# Reshaping an antibody against a PhnA domain protein

Target, a PhnA domain-containing protein from Lactobacillales: MRCNDELKIYDCLGNRLYNGDDVLVTKGLKIKGTQKKLKKGEKLKNIKLNEGIFSIRCHIEGIGVIEMKAESLRKLR

Starting antibody Fv: VH: EVQLVESGGGLVQPGGSLRLSCAASGFTESRYLIHWVRQAPGKGLEWVAYINPRNNYTYYADSVKGRFTISADTSKNTAYLQMNSLRAEDTAVYYCARSLSTFFTDYDFFEYWGQGTLVTVSS VL: DIQMTQSPSSLSASVGDRVTITCRASQSISSALAWYQQKPGKAPKLLIYSSKSLFSGVPSRFSGSRSGTDFTLTISSLQPEDFATYYCQQGLGDSVTFGQGTKVEIK

The predicted pose of the binder on its target:
Amino acid sequence: MRCNDELKIYDCLGNRLYNGDDVLVTKGLKIKGTQKKLKKGEKLKNIKLNEGIFSIRCHIEGIGVIEMKAESLRKLR
Amino acid sequence: EVQLVESGGGLVQPGGSLRLSCAASGFTESRYLIHWVRQAPGKGLEWVAYINPRNNYTYYADSVKGRFTISADTSKNTAYLQMNSLRAEDTAVYYCARSLSTFFTDYDFFEYWGQGTLVTVSS
Amino acid sequence: DIQMTQSPSSLSASVGDRVTITCRASQSISSALAWYQQKPGKAPKLLIYSSKSLFSGVPSRFSGSRSGTDFTLTISSLQPEDFATYYCQQGLGDSVTFGQGTKVEIK
């Protein structure tokens, strides 16, 4: 039932991430191919886990779904 | 089989213009960035520009900004590099290159490269 | 602009040697660094992405590491086919920067 329980993905501090988690961006991140820049401390909501090099998917308003590395993120409590 | 093939290189005089093409085949994903990277004879690699064909967002290295224009025709799976006001220092092999990423990310690296096309700018 | 300072510019080594090549970024790029191998007359070939992830089909004698803004490519036991020029590449943000390259020659 819970596919995300099989993906062992960790944030930059070693906290385990799950589908639906909220996270903070830990440093400024330019979304390549767009004008959008995520700022340090910006909250991203309702992440999805993904198999592959870019283990985190997130919807960004005005851009769509992007993939990111978990090392750029910190889980919110 | 996945391939990138550059064409359009040749000999051109300073101040002249030339248009390069990068034809892609064998790719199944439509969300990608297309980069141009050049290499002067006996020198290192220098990134030139990229385009996001989906939204036409472009970004150029300072050395070519204002002189080069990158474009794409998604119906032909082809990107173009229009080079104007060419200088001797633009002499190089021009590669097109594409990342593994199928989504927009905060950085890029290149799994796929074409064979390169030589541009020589000389009197 | 992020500068990538690669060292050494060249080195001579024998088959079987351990070879180490370094790149230093002028500012933080996190782990956003790739390593390429290039042989004369050929396009570059990806070896390592994300500072230490081995690309598919690349021999395990190649490895990458990071310490802050210092990045290292290591070839644990040099083979005849490894004589080539190696480049690091950062790709954070909109721009891309390569190191100037390291030529690995037979001693």
């Amino acid at each position: 039932m819970r596919c995300n329980d099989e993906l062992k993905i960790y944030d930059c501090l070693g906290n385990r991430l799950y589908n639906g988690d909220d996270v903070l961006v830990t440093k400024g991140l330019k979304i390549k191919g767009t004008q959008k820049k995520l700022k340090k401390g910006e909250k991203l909501k309702n992440i999805k886990l993904n198999e592959g090099i870019f283990s985190i998917r997130c919807h960004i308003e005005g851009i769509g779904v992007i993939e990111m590395k978990a090392e750029s993120l910190r889980k919110l409590r | 089989e996945v391939q990138l093939v550059e064409s359009g290189g040749g000999l051109v005089q300073p101040g002249g213009s030339l248009r390069l093409s990068c034809a892609a085949s064998g790719f199944t994903e439509s969300r990608y960035l297309i980069h141009w990277v050049r290499q002067a004879p006996g020198k290192g690699l220098e990134w030139v520009a990229y385009i996001n064909p989906r939204n036409n967002y472009t970004y150029y290295a300072d050395s070519v900004k204002g002189r080069f224009t990158i474009s794409a025709d998604t119906s032909k799976n082809t990107a173009y590099l229009q080079m104007n006001s060419l200088r001797a220092e633009d002499t190089a092999v021009y590669y097109c290159a594409r990342s593994l990423s199928t989504f927009f990310t905060d950085y890029d690296f290149f799994e796929y490269w074409g064979q390169g096309t030589l541009v020589t700018v000389s009197s | 602009d992020i500068q990538m300072t690669q060292s050494p510019s060249s080195l001579s080594a024998s088959v079987g040697d351990r070879v180490t090549i370094t790149c230093r970024a002028s500012q933080s790029i996190s782990s956003a660094l790739a390593w390429y191998q290039q042989k004369p007359g050929k396009a570059p070939k990806l070896l390592i992405y994300s500072s230490k992830s081995l690309f598919s089909g690349v021999p395990s004698r190649f490895s990458g590491s990071r310490s802050g803004t210092d990045f290292t490519l290591t070839i644990s036991s040099l083979q005849p086919e490894d004589f080539a020029t190696y480049y690091c590449q950062q790709g954070l943000g909109d721009s891309v920067t390569f190191g100037q390259g390291t030529k690995v020659e037979i001693k």

Numbering is sequential along each chain. Initially, the antibody surrounds a target loop running from Leu29 to Gln35, which carries Lys30 and Lys32. Heavy CDR3 also reaches target Ile53, Phe54 and the strand containing Val65, Ile66 and Glu67.

Every structure and outcome here comes from computation, not from an experiment.

## Step 1: What does heavy Ser101→Ile do?

Result: Predicted affinity decreases sharply. Heavy Ser101 only grazes target Phe54, and the variant cannot be placed reliably, so contacts do not explain the drop.

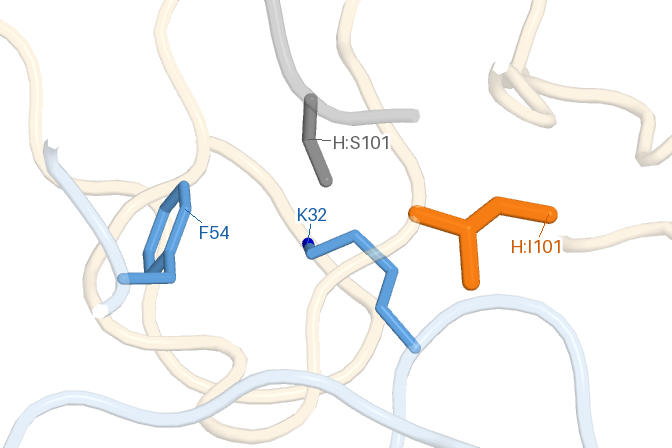
Heavy Ser101→Ile overlaid on the earlier pose, with the old side chain gray, the new one orange, and target Lys32 and Phe54 blue. Only one of the repeated predictions is pictured each time, with dashes for its possible hydrogen bonds; some don't hold up in repeat predictions, and the text doesn't count them.

## Step 2: How do heavy Tyr57→Ser and light Gly93→Gln fare?

Result: The pair scores far below the working design. Heavy Tyr57 hydrogen-bonds to target Lys30 and lies against Gly33 through Gln35, while the light Gly93 backbone bonds to target Lys32. Serine may cover that loop poorly, but the new pose is uncertain.

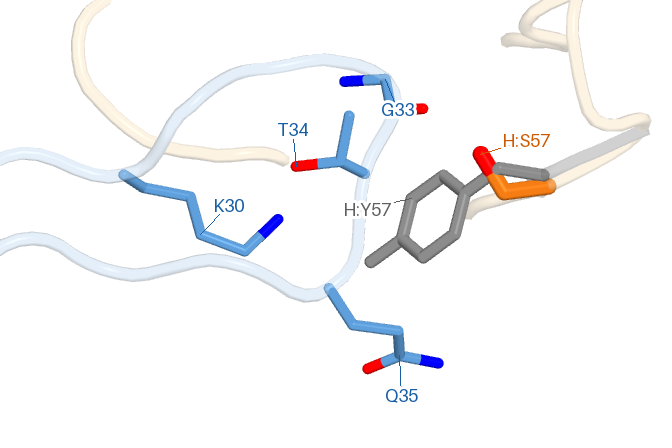
Heavy Tyr57→Ser overlaid on the earlier pose, beside target Lys30, Thr34 and Gln35.

## Step 3: What about heavy Thr105→Val and light Ser95→Pro?

Result: They are predicted to be strongly deleterious. Heavy Thr105 pairs backbones with target Lys32 and touches Phe54, and light Ser95 brushes the same lysine. Either mutation could distort its loop, though no dependable pose shows how.

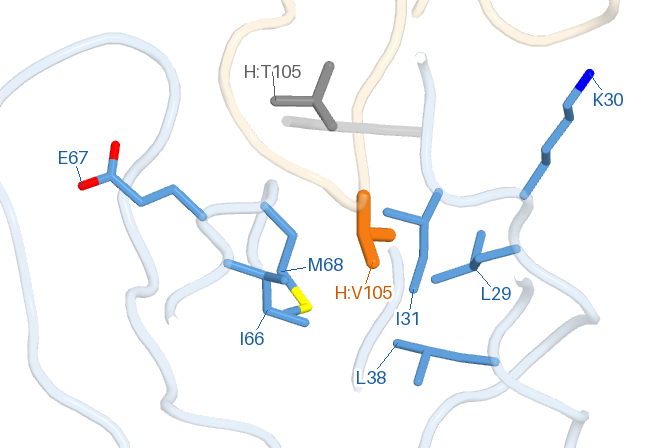
Heavy Thr105→Val with target Leu29, Ile31 and Met68.

## Step 4: What follows heavy Tyr57→Lys, heavy Phe103→Tyr and light Tyr49→Trp?

Result: Predicted affinity falls steeply. Originally, heavy Tyr57 bonds to target Lys30, heavy Phe103 rests on target Arg57 and Val65 through Glu67, and light Tyr49 meets target Ile53. The new lysine might repel target Lys30, but an unresolved pose leaves the cause open.

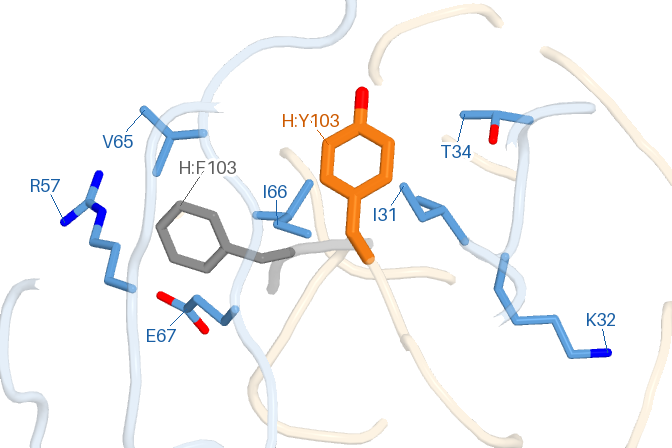
Heavy Phe103→Tyr with target Arg57, Val65, Ile66 and Glu67.

## Step 5: Do light Ser50→His and Asp94→Lys change anything?

Result: They are predicted to impair binding severely. Light Ser50 hydrogen-bonds to target Lys69, and light Asp94 forms a salt bridge with target Lys30. Reversing that charge plausibly turns attraction into repulsion, although the variant's placement is unreliable.

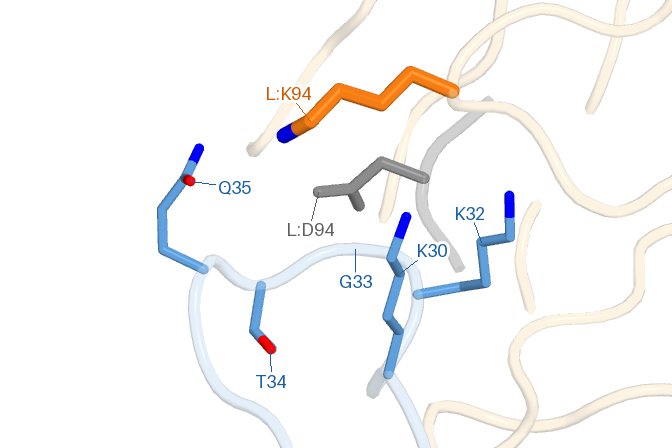
Light Asp94→Lys with target Lys30 and Lys32.

## Step 6: What comes of heavy Arg31→Glu, Leu100→Pro and Phe104→Tyr?

Result: The trio is predicted to improve binding and becomes the working design. Heavy Tyr104 keeps phenylalanine's contacts with target Ile31 and Thr34, adds Ile63 and Ile66, and pairs backbones with Glu67. Heavy Pro100 settles against target Ile53, which leucine only skimmed. Heavy Arg31 grazed target Val65, while its replacement finds no stable partner. No single mutation can take the credit.

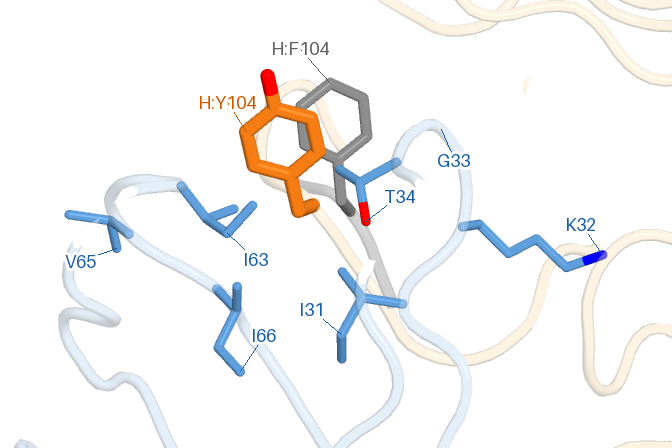
Heavy Phe104→Tyr with target Ile31, Thr34, Ile63 and Ile66.

## Step 7: How about heavy Tyr57→Gln and light Ser30→Thr?

Result: This variant scores far below the working design. Heavy Tyr57 covers target Gly33 through Gln35, and light Ser30 hydrogen-bonds to target Glu71. No trustworthy pose emerges. Losing the flat ring may matter, as in steps 2 and 4, but each case includes other mutations.

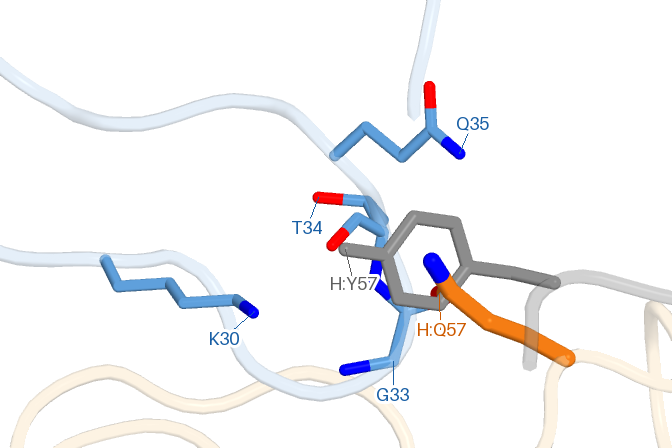
Heavy Tyr57→Gln with target Gly33, Thr34 and Gln35.

## Step 8: What does heavy Ser101→Ile do in this background?

Result: Predicted affinity increases, and the mutation is kept. Serine hydrogen-bonded to target Glu67, whereas isoleucine pairs with that residue's backbone and lays its hydrophobic side chain against target Ile66.

The pose shifts. Heavy Glu31 gains a salt bridge to target Arg57 and contact with Val65, and heavy Tyr32 bonds to the same arginine. Heavy Tyr50 loses its bond to target Gly33, while heavy Tyr57 and Pro100 leave target Thr34 and Ile53, respectively. The contrast with step 1 suggests that the step 6 mutations let the loop accommodate isoleucine.

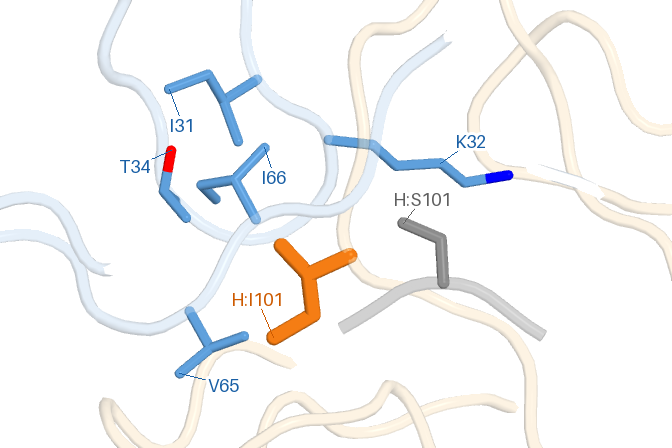
Heavy Ser101→Ile near target Val65 and Ile66, with the old binder overlaid on the new pose.

## Step 9: What about heavy Ile101→Arg, heavy Phe103→Gln and light Ser50→Pro?

Result: Together they are predicted to be strongly deleterious. Heavy Arg101 loses isoleucine's hold on target Ile66 and Glu67. Heavy Phe103 by now sits among target Leu29, Ile31, Leu38 and Met68, but glutamine merely brushes Val65 and Glu67. Light position 50 stays peripheral, and light Phe55 leaves target Ile53. Polar replacements probably suit the hydrophobic surfaces poorly.

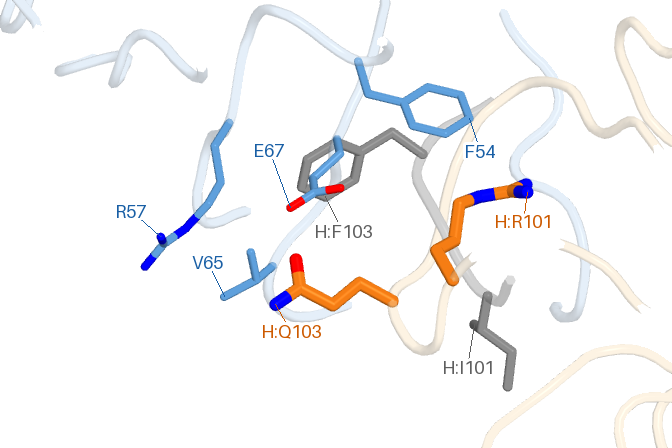
Heavy Phe103→Gln and Ile101→Arg near target Val65 and Glu67, with the old binder overlaid on the new pose.

## Step 10: How does heavy Phe103→Leu fare?

Result: Predicted affinity decreases greatly. Leucine still reaches target Leu29, Leu38 and Met68, but both it and heavy Tyr104 lose target Ile31, although heavy Tyr57 regains target Thr34. Hydrophobicity alone seems insufficient, and the patch apparently needs the larger ring.

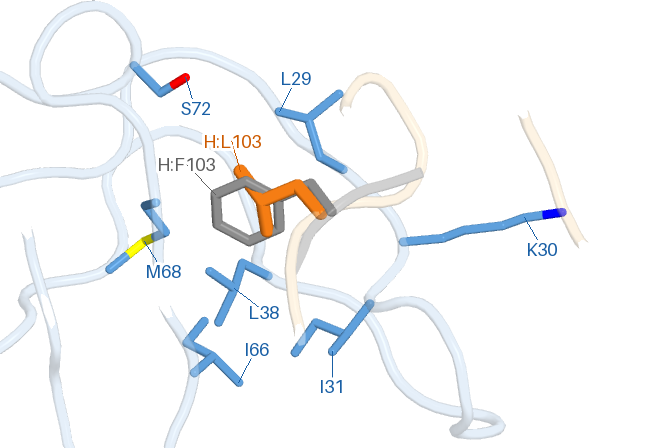
Heavy Phe103→Leu with target Leu29, Ile31, Leu38 and Met68.

## Step 11: What follows heavy Asp108→Ser?

Result: The mutation is predicted to be roughly neutral and is not kept. A hydrogen bond replaces the salt bridge to target Lys32, light Gly91 loses its bond to that lysine, and heavy Tyr57 picks up target Thr34. An uncharged polar partner may suffice here.

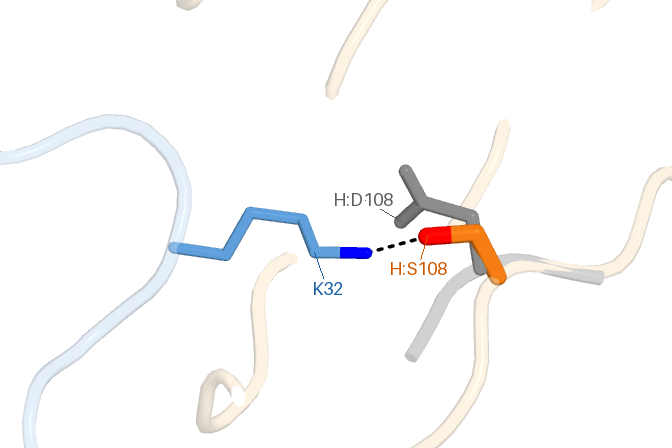
Heavy Asp108→Ser with target Lys32.

## Step 12: What does heavy Thr105→Phe do?

Result: It scores below the working design. Threonine only skims target Leu29, and phenylalanine makes no lasting contact, so the interface offers little explanation.

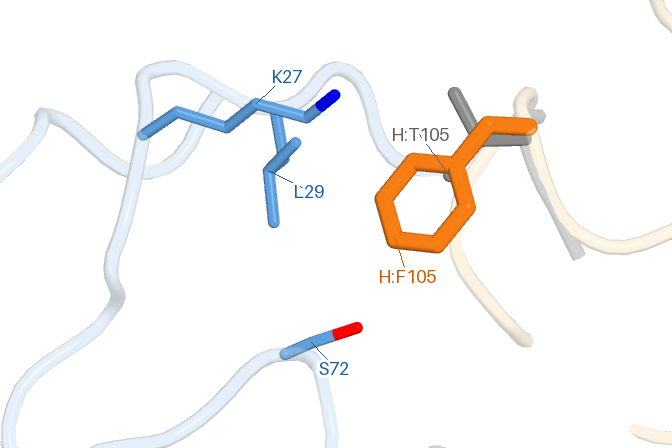
Heavy Thr105→Phe with target Lys27, Leu29 and Ser72.

## Step 13: How about light Tyr49→Pro and Gly91→Ser?

Result: The pair is predicted to be beneficial and is carried forward. Light Pro49, a framework residue, touches target Ile53 as tyrosine did, while light Ser91 gives up glycine's backbone bond to target Lys32. The benefit may be indirect: heavy Tyr50 regains its bond to the target Gly33 backbone, and heavy Asp106 forms a salt bridge with target Lys69.

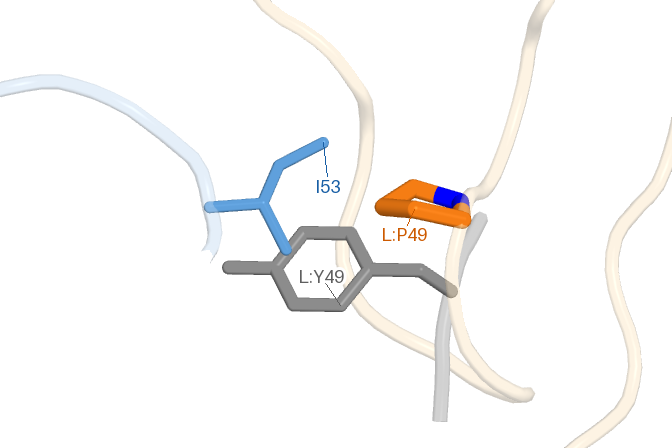
Light Tyr49→Pro with target Ile53.

## Step 14: What comes of heavy Glu31→Val?

Result: Predicted affinity decreases. Valine pairs backbones with target Val65 but cannot keep the salt bridge to target Arg57. Heavy Glu29 takes over that bridge and heavy Ser30 gains contacts, yet heavy Tyr32 releases the arginine, and heavy Tyr50 and Asn52 loosen around target Gly33. The rearrangement apparently compensates only partly.

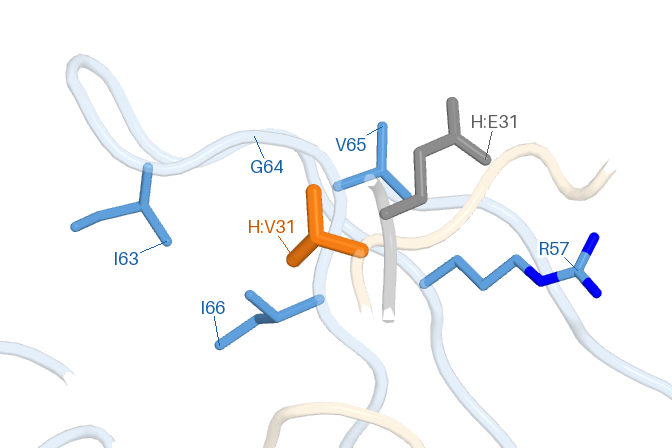
Heavy Glu31→Val with target Arg57 and Val65.

## Step 15: How do heavy Tyr50→Leu and Arg54→Val fare?

Result: They are predicted to impair binding. Heavy Leu50 loses tyrosine's contacts with target Lys32 and Gly33. Heavy Val54 still touches target Ile63 and Gly64 but lacks arginine's hydrogen bond to the Ile63 backbone, and heavy Tyr32 releases target Arg57. New bonds to the target backbone elsewhere seem not to offset these losses.

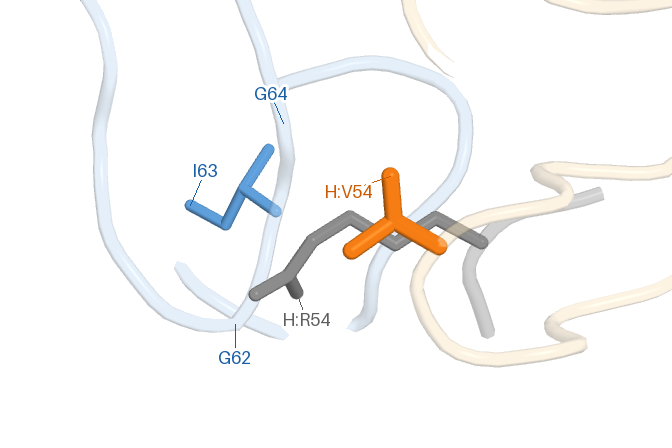
Heavy Arg54→Val with target Gly62, Ile63 and Gly64.

## Step 16: What follows heavy Ile101→Ala, heavy Asp108→Val and light Pro49→Ser?

Result: The variant scores far below the working design. Heavy Ala101 hardly reaches target Ile66 and Glu67, heavy Val108 touches target Lys32 without a salt bridge, and light Ser49 stays on target Ile53. The pose shifts, breaking the bonds from heavy Glu31 and Tyr32 to target Arg57. Shrinking heavy Ile101 may undo step 8, though its effect is not isolated.

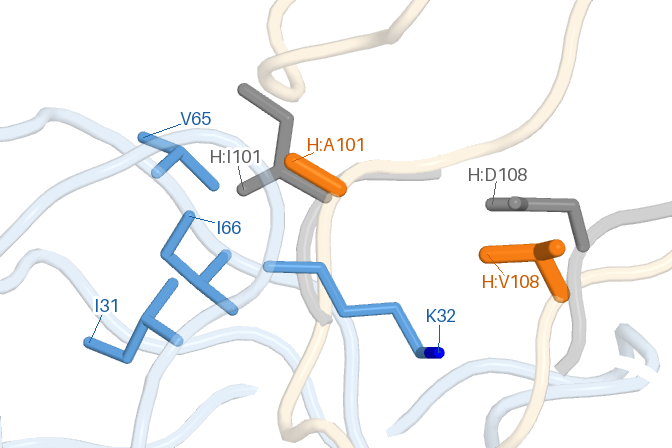
Heavy Ile101→Ala and Asp108→Val with target Lys32 and Ile66.

## Step 17: What does heavy Glu31→Thr do?

Result: It is predicted to be deleterious. Threonine hydrogen-bonds to the target Val65 backbone, while heavy Glu29 again inherits the bridge to target Arg57, and heavy Tyr32 and Tyr50 lose their bonds. Since valine behaves similarly, glutamate's charge and reach probably matter more than polarity alone.

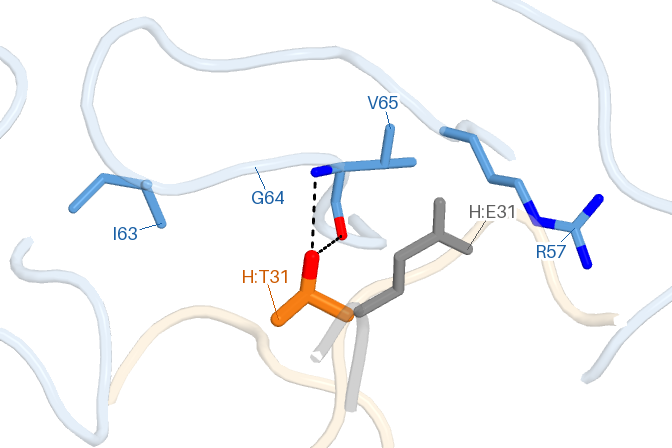
Heavy Glu31→Thr with target Arg57 and Val65.

## The final design

The best design comes from step 13 and scores far above the start, with a confidently predicted interface. It carries heavy Arg31→Glu, Leu100→Pro, Ser101→Ile and Phe104→Tyr, plus light Tyr49→Pro and Gly91→Ser.

Final sequence: VH: EVQLVESGGGLVQPGGSLRLSCAASGFTESEYLIHWVRQAPGKGLEWVAYINPRNNYTYYADSVKGRFTISADTSKNTAYLQMNSLRAEDTAVYYCARSPITFYTDYDFFEYWGQGTLVTVSS VL: DIQMTQSPSSLSASVGDRVTITCRASQSISSALAWYQQKPGKAPKLLIPSSKSLFSGVPSRFSGSRSGTDFTLTISSLQPEDFATYYCQQSLGDSVTFGQGTKVEIK

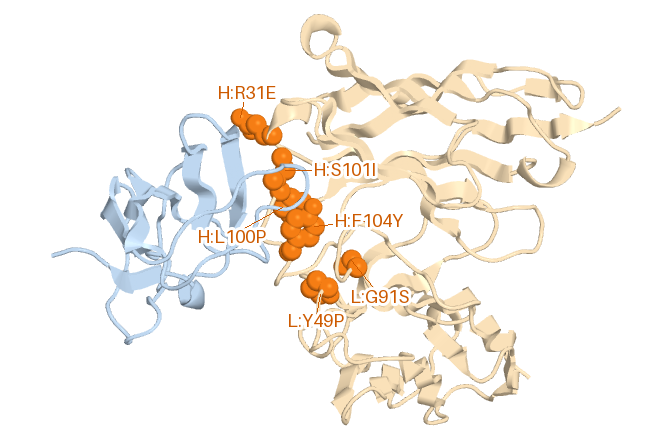
The final complex, with the target pale blue, the binder pale orange and the mutated side chains as orange spheres.

## What this target wants

The predictions favor a heavy CDR3 that combines hydrophobic packing with backbone pairing. Heavy Phe103 supplies a large ring for target Leu29, Ile31, Leu38, Ile66 and Met68. Heavy Ile101 lies against target Ile66 and pairs with Glu67, though it helps only after the step 6 mutations. Heavy Thr102 and Tyr104 pair with the backbones of target Lys32 and Lys30.

Around this core, the models place acidic side chains opposite basic ones: heavy Glu31 at target Arg57, heavy Asp106 at target Lys69, and heavy Asp108 at target Lys32, where serine does about as well. Heavy Tyr50 and Tyr57 cover the loop around target Gly33.

The predictions disfavor leucine at heavy 103, short uncharged residues at heavy 31 and phenylalanine at heavy 105. Replacing heavy Tyr50 or Tyr57, or putting lysine near target Lys30, also looks unfavorable, although that evidence comes only from combined mutations.